# Side chain by side chain: a nanobody against a RelE/StbE toxin

The target was a bacterial addiction module toxin of the RelE/StbE family.

Target sequence: MKVRWLSRAADDLEYLYEYIAQDNPEAAASEAGKVLEAVKHLADYPASGRPGRVPGTRELVISRYIVAYRVKDGVVQILRVLHAARKWPESL

Starting nanobody (VHH) sequence: QLQLQESGPGLVKPSETLSLTCTVSGGSVSSGFFLWGWIRQPPGKGLEWIGHIDHSGSTKYNPSLENRVTISVDTSKNQFSLKLSSVTAADTAVYYCARIFEYNGEITHRGQGTLVTVSS

Computed backbone of the complex, before any changes:
């Protein structure tokens, strides 16, 4: 199944990377890499995430981050990459 | 919110240089996480990659166009630009600027597009 990153999810990943990289560039690369690798596996296992807090979505938990996604029209759409301790938005 | 806006002349004479600018708002052309690129769609044909530039000014161009293409970035204006020299009618297309995910080459955002017609 094809995986597509929506613009906001790519923004979220950039924000995650830049935030960590201010203090530790190696850790920033490592954390971003974990998210990217886990998302690649959704191509083969689109149902591997838990049912999401927002109806119609699923969540993949990686490290301290949650990848919110959905399967629409045969495509895994990556919606957000959010810190697990963050207040969850009412809509994605 | 990220916005990409193309600007430039919609009509260019044959043998002249096509020049377009993309203005970026809600993001930074200095980001090392993205590439900034140009693509085009000739009438009735598919999308064609032209080239891209990274935050360091390093460029990569479509080999079929590379002798006529220059992409540059102006960090002070948060813009990047395309120059395509020696144009012909074959260069008539809708031109889009795009933000490209450096990790995998995926376009994460694309401008509205601007039609450039090459007319004698």
């Amino acid at each position: 199944m094809k995986v597509r990153w929506l613009s906001r999810a790519a923004d979220d990943l950039e924000y995650l990377y830049e935030y960590i990289a201010q203090d530790n560039p190696e850790a920033a690369a490592s954390e971003a890499g974990k998210v990217l690798e886990a998302v690649k596996h959704l191509a083969d296992y689109p149902a591997s995430g838990r049912p999401g807090r927002v109806p119609g979505t699923r969540e993949l938990v990686i490290s301290r981050y949650i990848v919110a996604y959905r399967v629409k029209d045969g495509v895994v759409q990556i919606l957000r990459v959010l810190h697990a301790a963050r207040k969850w938005p009412e809509s994605l | 919110q990220l916005q990409l806006q193309e600007s430039g002349p919609g009509l260019v004479k044959p043998s002249e240089t096509l020049s377009l600018t993309c203005t970026v708002s809600g993001g930074s052309v200095s980001s090392g996480f993205f590439l900034w690129g140009w693509i085009r769609q000739p009438p009735g044909k598919g999308l064609e990659w032209i080239g891209h530039i990274d935050h360091s000014g390093s460029t990569k161009y479509n080999p079929s166009l590379e002798n006529r293409v220059t992409i540059s970035v102006d960090t002070s204006k948060n813009q990047f630009s395309l120059k395509l020299s020696s144009v012909t009618a074959a260069d008539t297309a809708v031109y889009y600027c795009a933000r490209i995910f450096e990790y995998n080459g995926e376009i994460t955002h694309r401008g509205q597009g601007t039609l450039v017609t090459v007319s004698s």

All structures and binding outcomes described here were computed, not measured.

## CDR1 at position 33

The first trial evaluated F33D in the binder's CDR1 (numbered sequentially along the chain, not by an antibody scheme), and the variant was predicted to bind far more weakly than the starting design. Binder Phe33 had rested against Leu13, Glu14 and Tyr17 on a target helix. With aspartate there, the binder could not be placed reliably. Aspartate is short and negatively charged, so it was probably a poor substitute for a ring covering leucine and tyrosine, especially beside an acidic glutamate.

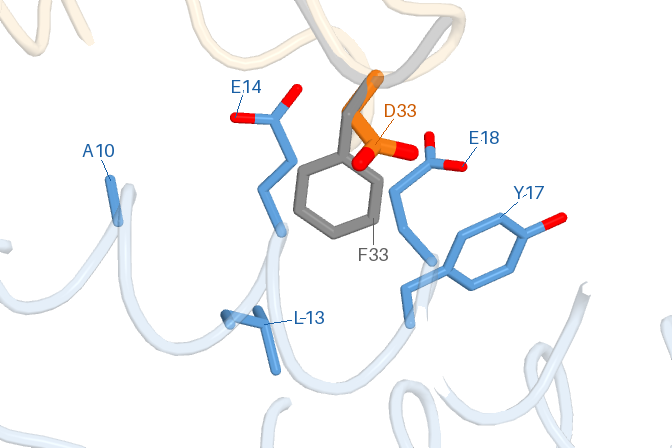
F33D laid onto the earlier design's pose, with the old side chain in gray, the new one in orange, and target Ala10, Leu13, Glu14, Tyr17 and Glu18 in blue. These views use one predicted model apiece and draw its polar contacts as dashes; the discussion ignores those that don't recur across predictions.

When F33N was introduced into the starting design, predicted binding was greatly weakened. Again, no dependable binding arrangement emerged. Asparagine is about the size of aspartate but neutral, so charge repulsion alone could not explain both results. The likelier common cause was the loss of a large, nonpolar surface against target Leu13 and Tyr17.

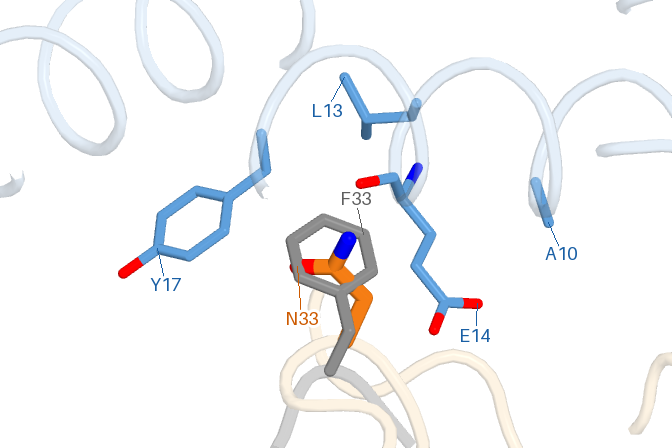
F33N with target Ala10, Leu13, Glu14 and Tyr17.

## CDR3 along the target's strand and helix

With R99N, the binder likely ranked below the starting design. Binder Arg99 had formed a salt bridge with target Asp11 and hydrogen bonds to the side chain and backbone of target Ser7. The variant's position on the target was uncertain, but asparagine has neither the positive charge nor the reach of arginine and presumably could not maintain that network.

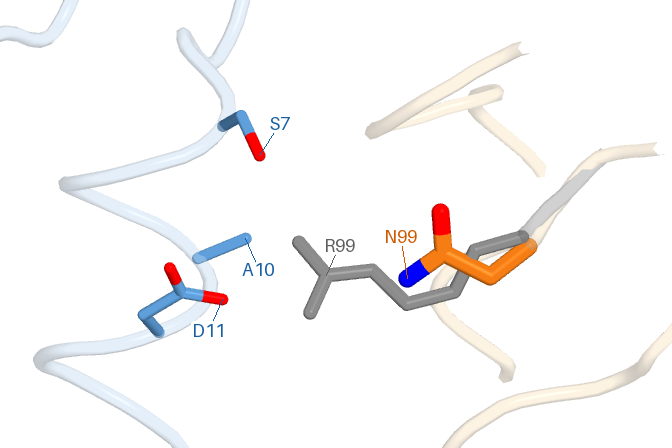
R99N laid onto the earlier design's pose, near target Ser7, Ala10 and Asp11.

The next trial assessed T108S, which underperformed the starting design in the predictions. Binder Thr108 had sat against target Ala10, whereas the serine variant gave no trustworthy picture of the complex. Serine keeps threonine's hydroxyl but lacks its methyl group. That methyl may have supplied a small nonpolar contact or helped hold the local backbone in shape.

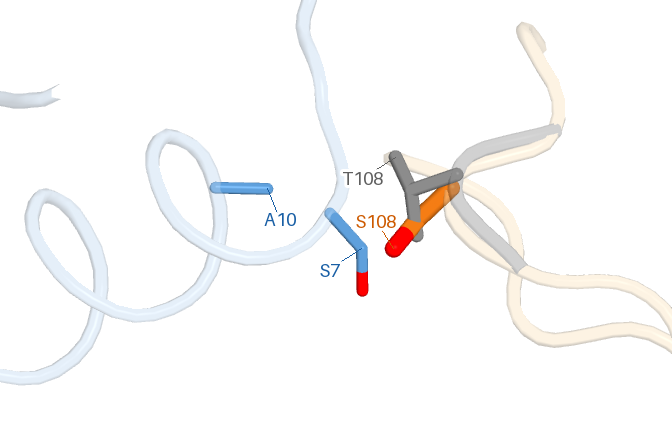
T108S laid onto the earlier design's pose, beside target Ser7 and Ala10.

R99H was modelled next, and it appeared to impair binding. No clear arrangement replaced the contacts of binder Arg99 with target Ser7 and Asp11. Histidine can form hydrogen bonds, but it is shorter than arginine and mostly uncharged at neutral pH. Together with the asparagine result, this suggested that polarity alone was not enough opposite Asp11.

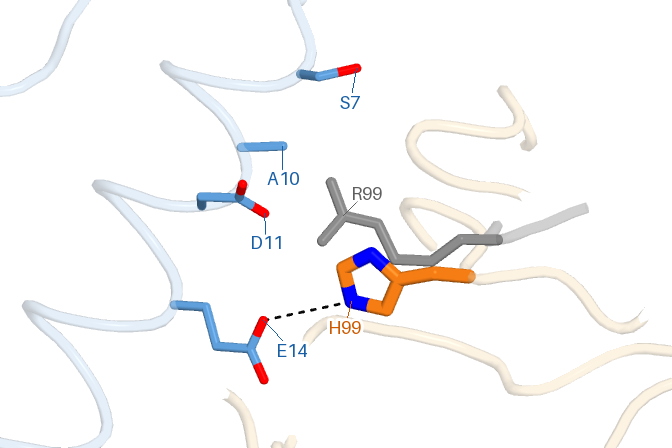
R99H with target Ser7, Ala10, Asp11 and Glu14.

With E106H in place, predicted binding fell. Binder Glu106 had lain against target Arg4 and made a hydrogen bond to the backbone of target Trp5, both on a strand. The histidine variant could not be positioned with confidence. Its rigid ring may have been harder to accommodate there than a flexible glutamate, and it offered no negative charge to complement the arginine.

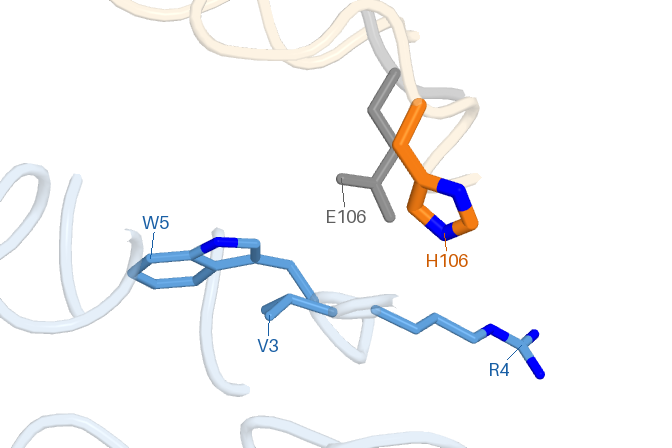
E106H beside target Val3, Arg4 and Trp5.

## CDR1 at position 34

F34M was evaluated on the starting design, still the best so far, and was predicted to bind more weakly. Binder Phe34 had covered target Ala10 and Glu14, a helical turn apart, and the methionine variant had no well-defined placement. Methionine is hydrophobic and fairly large, but its flexible chain probably made a poorer cover for this surface than a flat, rigid ring.

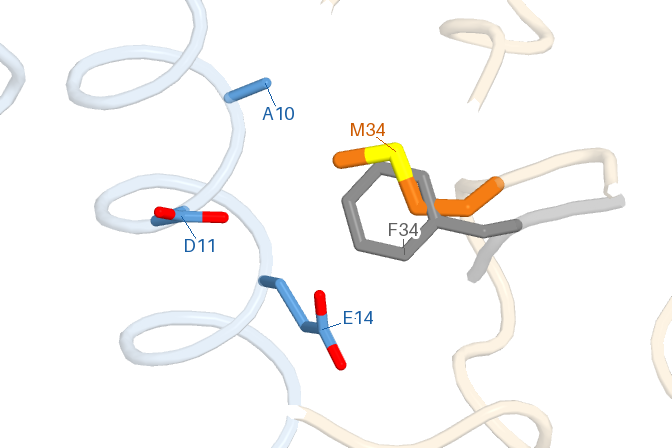
F34M with target Ala10, Asp11 and Glu14.

When F34T was introduced instead, computed binding was weakened, and the geometry of the complex was left in doubt. Threonine is small and partly polar. It seemed unlikely to span target Ala10 and the nonpolar stem of Glu14 as phenylalanine could.

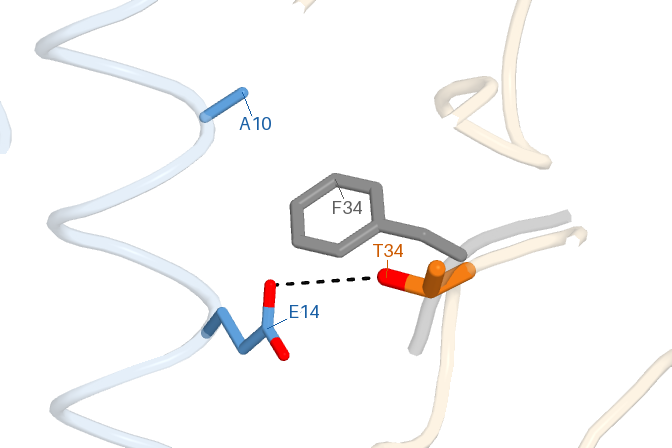
F34T with target Ala10 and Glu14.

With F34I, the binder was expected to rank far below the starting design. No reliable contacts could be assigned in place of the ring's packing on target Ala10 and Glu14. Isoleucine is strongly hydrophobic, so the result suggested that shape mattered here as well as greasiness. The contacts did not explain why it fared worse than threonine, which also branches close to the backbone.

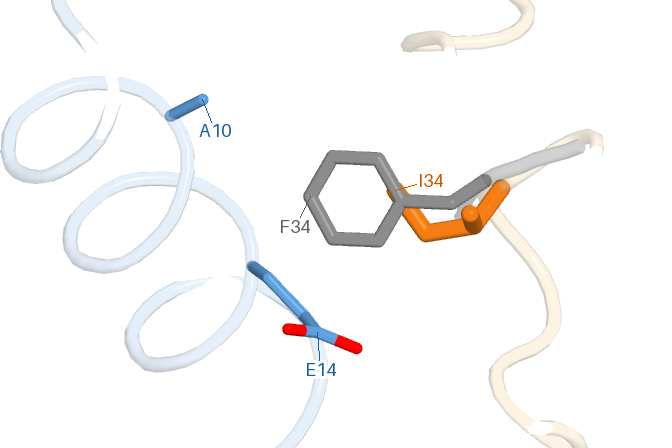
F34I laid onto the earlier design's pose, next to target Ala10 and Glu14.

F34N was assessed as well, and the modelled binder underperformed the starting design. Its placement was uncertain, and a short polar amide would offer little to the methyl group of target Ala10. Flexible, branched and polar replacements had now all lost to Phe34, pointing to a preference for its broad aromatic face.

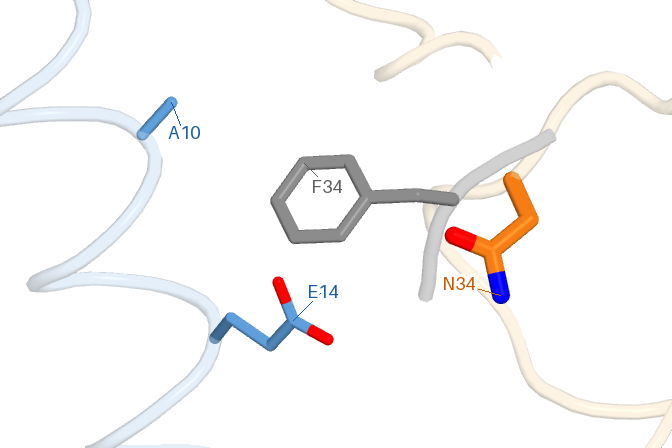
F34N beside target Ala10 and Glu14.

## CDR3 at position 106

The next substitution modelled was E106G, and it appeared to enhance binding greatly. Binder Gly106 made no persistent contact with the target, giving up glutamate's packing on target Arg4 and its hydrogen bond to the Trp5 backbone. Other parts of CDR3 changed partners: binder Phe101 gained target Ala10 and lost Leu36, while binder Thr108 moved from target Ala10 to Ser7.

Glycine has no side chain and can adopt backbone angles that other residues resist. It may have relieved crowding or strain and let the loop settle differently, which would also fit the poor showing of bulky histidine. A residue can touch the target and still cost more than it contributes. E106G was carried forward in the best design so far.

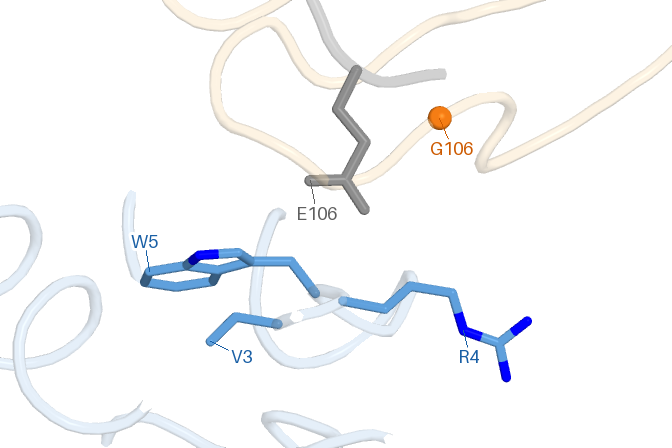
E106G with target Val3, Arg4 and Trp5.

## CDR1 beside target Tyr17

With G32I added to the E106G design, predicted binding rose. Binder Gly32 had made no lasting contact, whereas Ile32 leaned against target Tyr17. A tyrosine ring offers a broad surface to a hydrocarbon side chain, and the isoleucine probably extended the nonpolar patch already formed by binder Phe33. The substitution was kept, making G32I/E106G the best design so far.

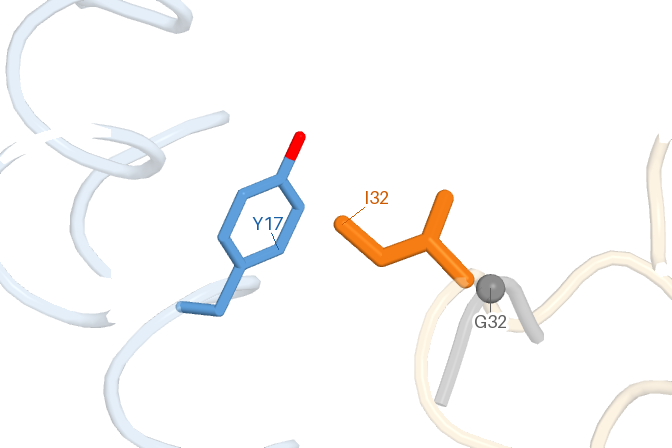
G32I with target Tyr17.

## CDR3 at positions 104 and 107

N104D was evaluated next, and this binder was predicted to bind more strongly than the best design so far. Binder Asn104 had been linked to target Trp5 by a hydrogen bond between their backbones. Asp104 also hydrogen-bonded to the Trp5 backbone and additionally packed against that residue.

Aspartate is a good acceptor for an exposed backbone NH on a strand, which may explain the gain. Its charge might also have suited nearby target Arg4, although no salt bridge was seen in the model. The best design so far became G32I/N104D/E106G.

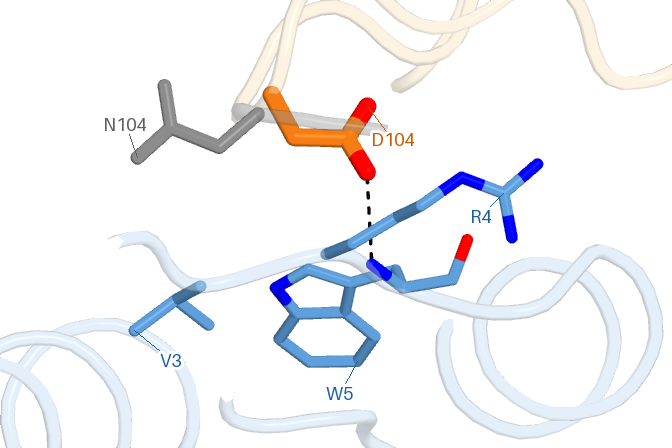
N104D alongside target Val3, Arg4 and Trp5.

When I107V was introduced into that design, predicted binding was essentially unchanged. Neither isoleucine nor valine at binder position 107 touched the target consistently. Both are branched and hydrophobic, so trimming one carbon presumably disturbed little. The substitution was not kept.

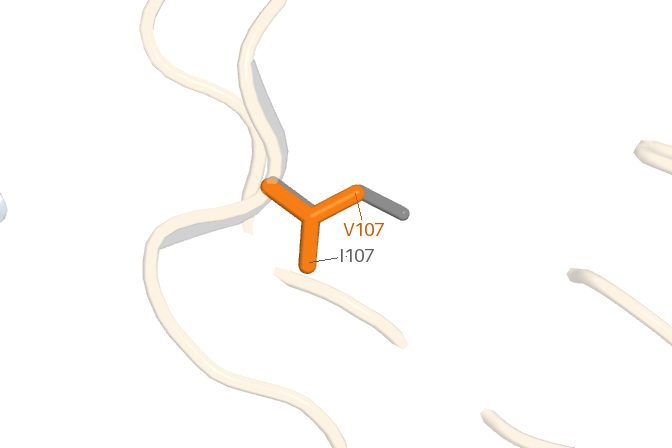
I107V, with no target residue close enough to be drawn.

## The aromatic residues around target Leu13

With F33L, the binder likely ranked far below the best design so far. In that design, binder Phe33 reached target Leu13, Glu14, Tyr17 and Ala32. Leu33 held on to Leu13 and Glu14 but lost Tyr17 and Ala32, and a new backbone hydrogen bond from binder Thr108 to target Ser7 did not make up the difference.

Unlike aspartate and asparagine, leucine preserved the position's hydrophobic character. The large predicted loss with all three suggested that this site needed the size and flat shape of the ring too. Phe33 stayed.

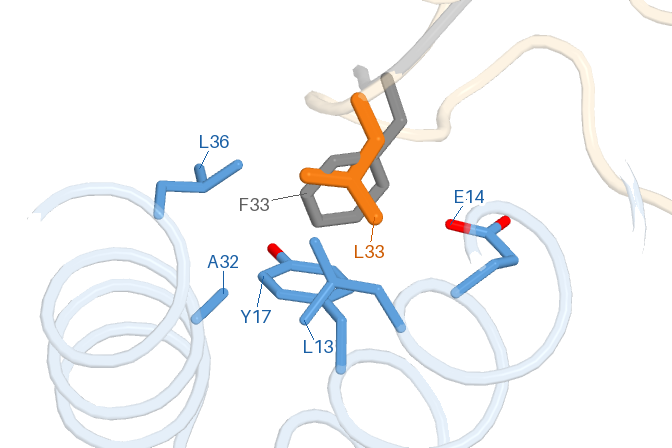
F33L among target Leu13, Glu14, Tyr17, Ala32 and Leu36.

F101H was then assessed, and its computed binding fell far short of the best design so far. Binder Phe101 had nestled among target Trp5, Ala10 and Leu13, where strand and helix form a shared hydrophobic surface. The histidine variant yielded no convincing bound structure. Histidine is also aromatic, but it is smaller, and its ring nitrogens were probably costly to bury in such nonpolar surroundings. Phe101 was retained.

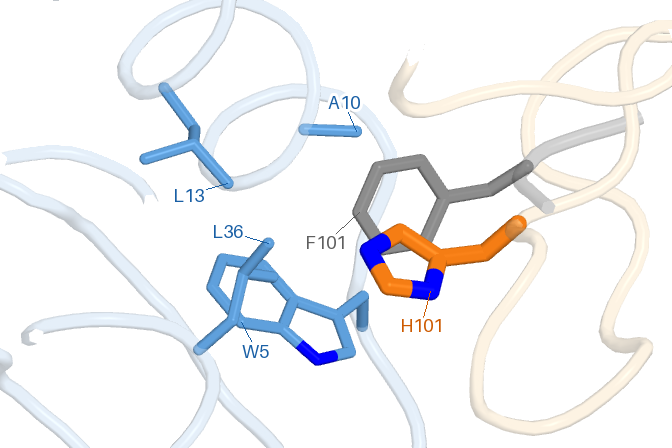
F101H with target Trp5, Ala10, Leu13 and Leu36.

## CDR1 beside target Glu14

With S31I in place, predicted binding fell sharply. Binder Ser31 had hydrogen-bonded to target Glu14, while Ile31 instead pressed against target Glu14, Tyr17 and Glu18. Elsewhere, Glu14 picked up a backbone hydrogen bond from binder Ser28 and a salt bridge with binder Arg99, and binder Thr108 gained a backbone hydrogen bond to target Ser7. However, binder Phe33 lost touch with target Ala32, and binder Asp104 no longer packed against target Trp5.

The new contacts evidently did not compensate. One plausible reading is that replacing a small hydroxyl with a bulky hydrocarbon beside charged glutamates was unfavorable in itself and also nudged the binder out of its better fit. Ser31 was left in place.

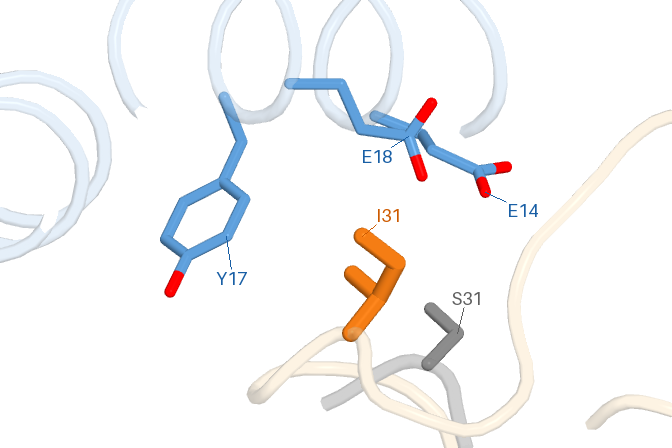
S31I with target Glu14, Tyr17 and Glu18.

## The whole interface

The best design overall carried G32I/N104D/E106G. It was predicted to bind far better than the starting design, and its interface was modelled with confidence.

Final sequence: QLQLQESGPGLVKPSETLSLTCTVSGGSVSSIFFLWGWIRQPPGKGLEWIGHIDHSGSTKYNPSLENRVTISVDTSKNQFSLKLSSVTAADTAVYYCARIFEYDGGITHRGQGTLVTVSS

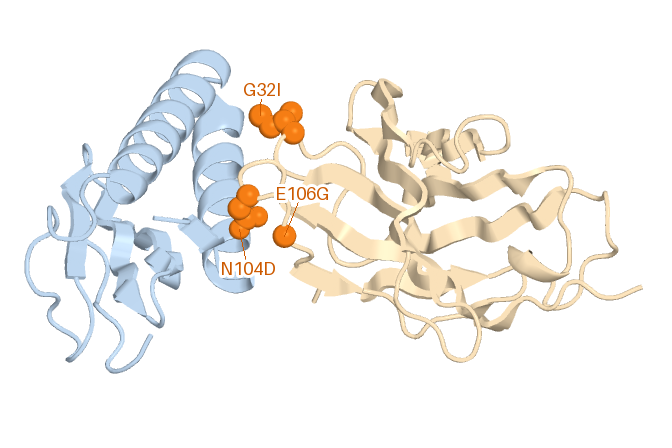
The whole final complex, with the target in pale blue, the binder in pale orange and the side chains that differ from the start as orange spheres.

Against this target, the predictions favored an aromatic core: binder Phe33 against target Leu13, Glu14, Tyr17 and Ala32, binder Phe34 over target Ala10 and Glu14, and binder Phe101 among target Trp5, Ala10 and Leu13. A hydrophobic isoleucine at binder position 32 extended that core onto target Tyr17. Binder Tyr103 also touched target Leu36, but its importance was not tested.

Around the core, they favored closely matched polar residues on the binder: a small hydrogen-bonding serine at 31 for target Glu14, a long, positive arginine at 99 for target Asp11, and an aspartate at 104 for the backbone of target Trp5. Glycine was the best residue tried at 106, despite making no lasting contact itself. Threonine beat serine at 108 in the starting design, while 107 accepted either isoleucine or valine.

The changes to avoid, according to these predictions, were trading the core phenylalanines for smaller, polar or aliphatic residues, shortening and neutralizing Arg99, and adding bulk at binder position 31 or 106.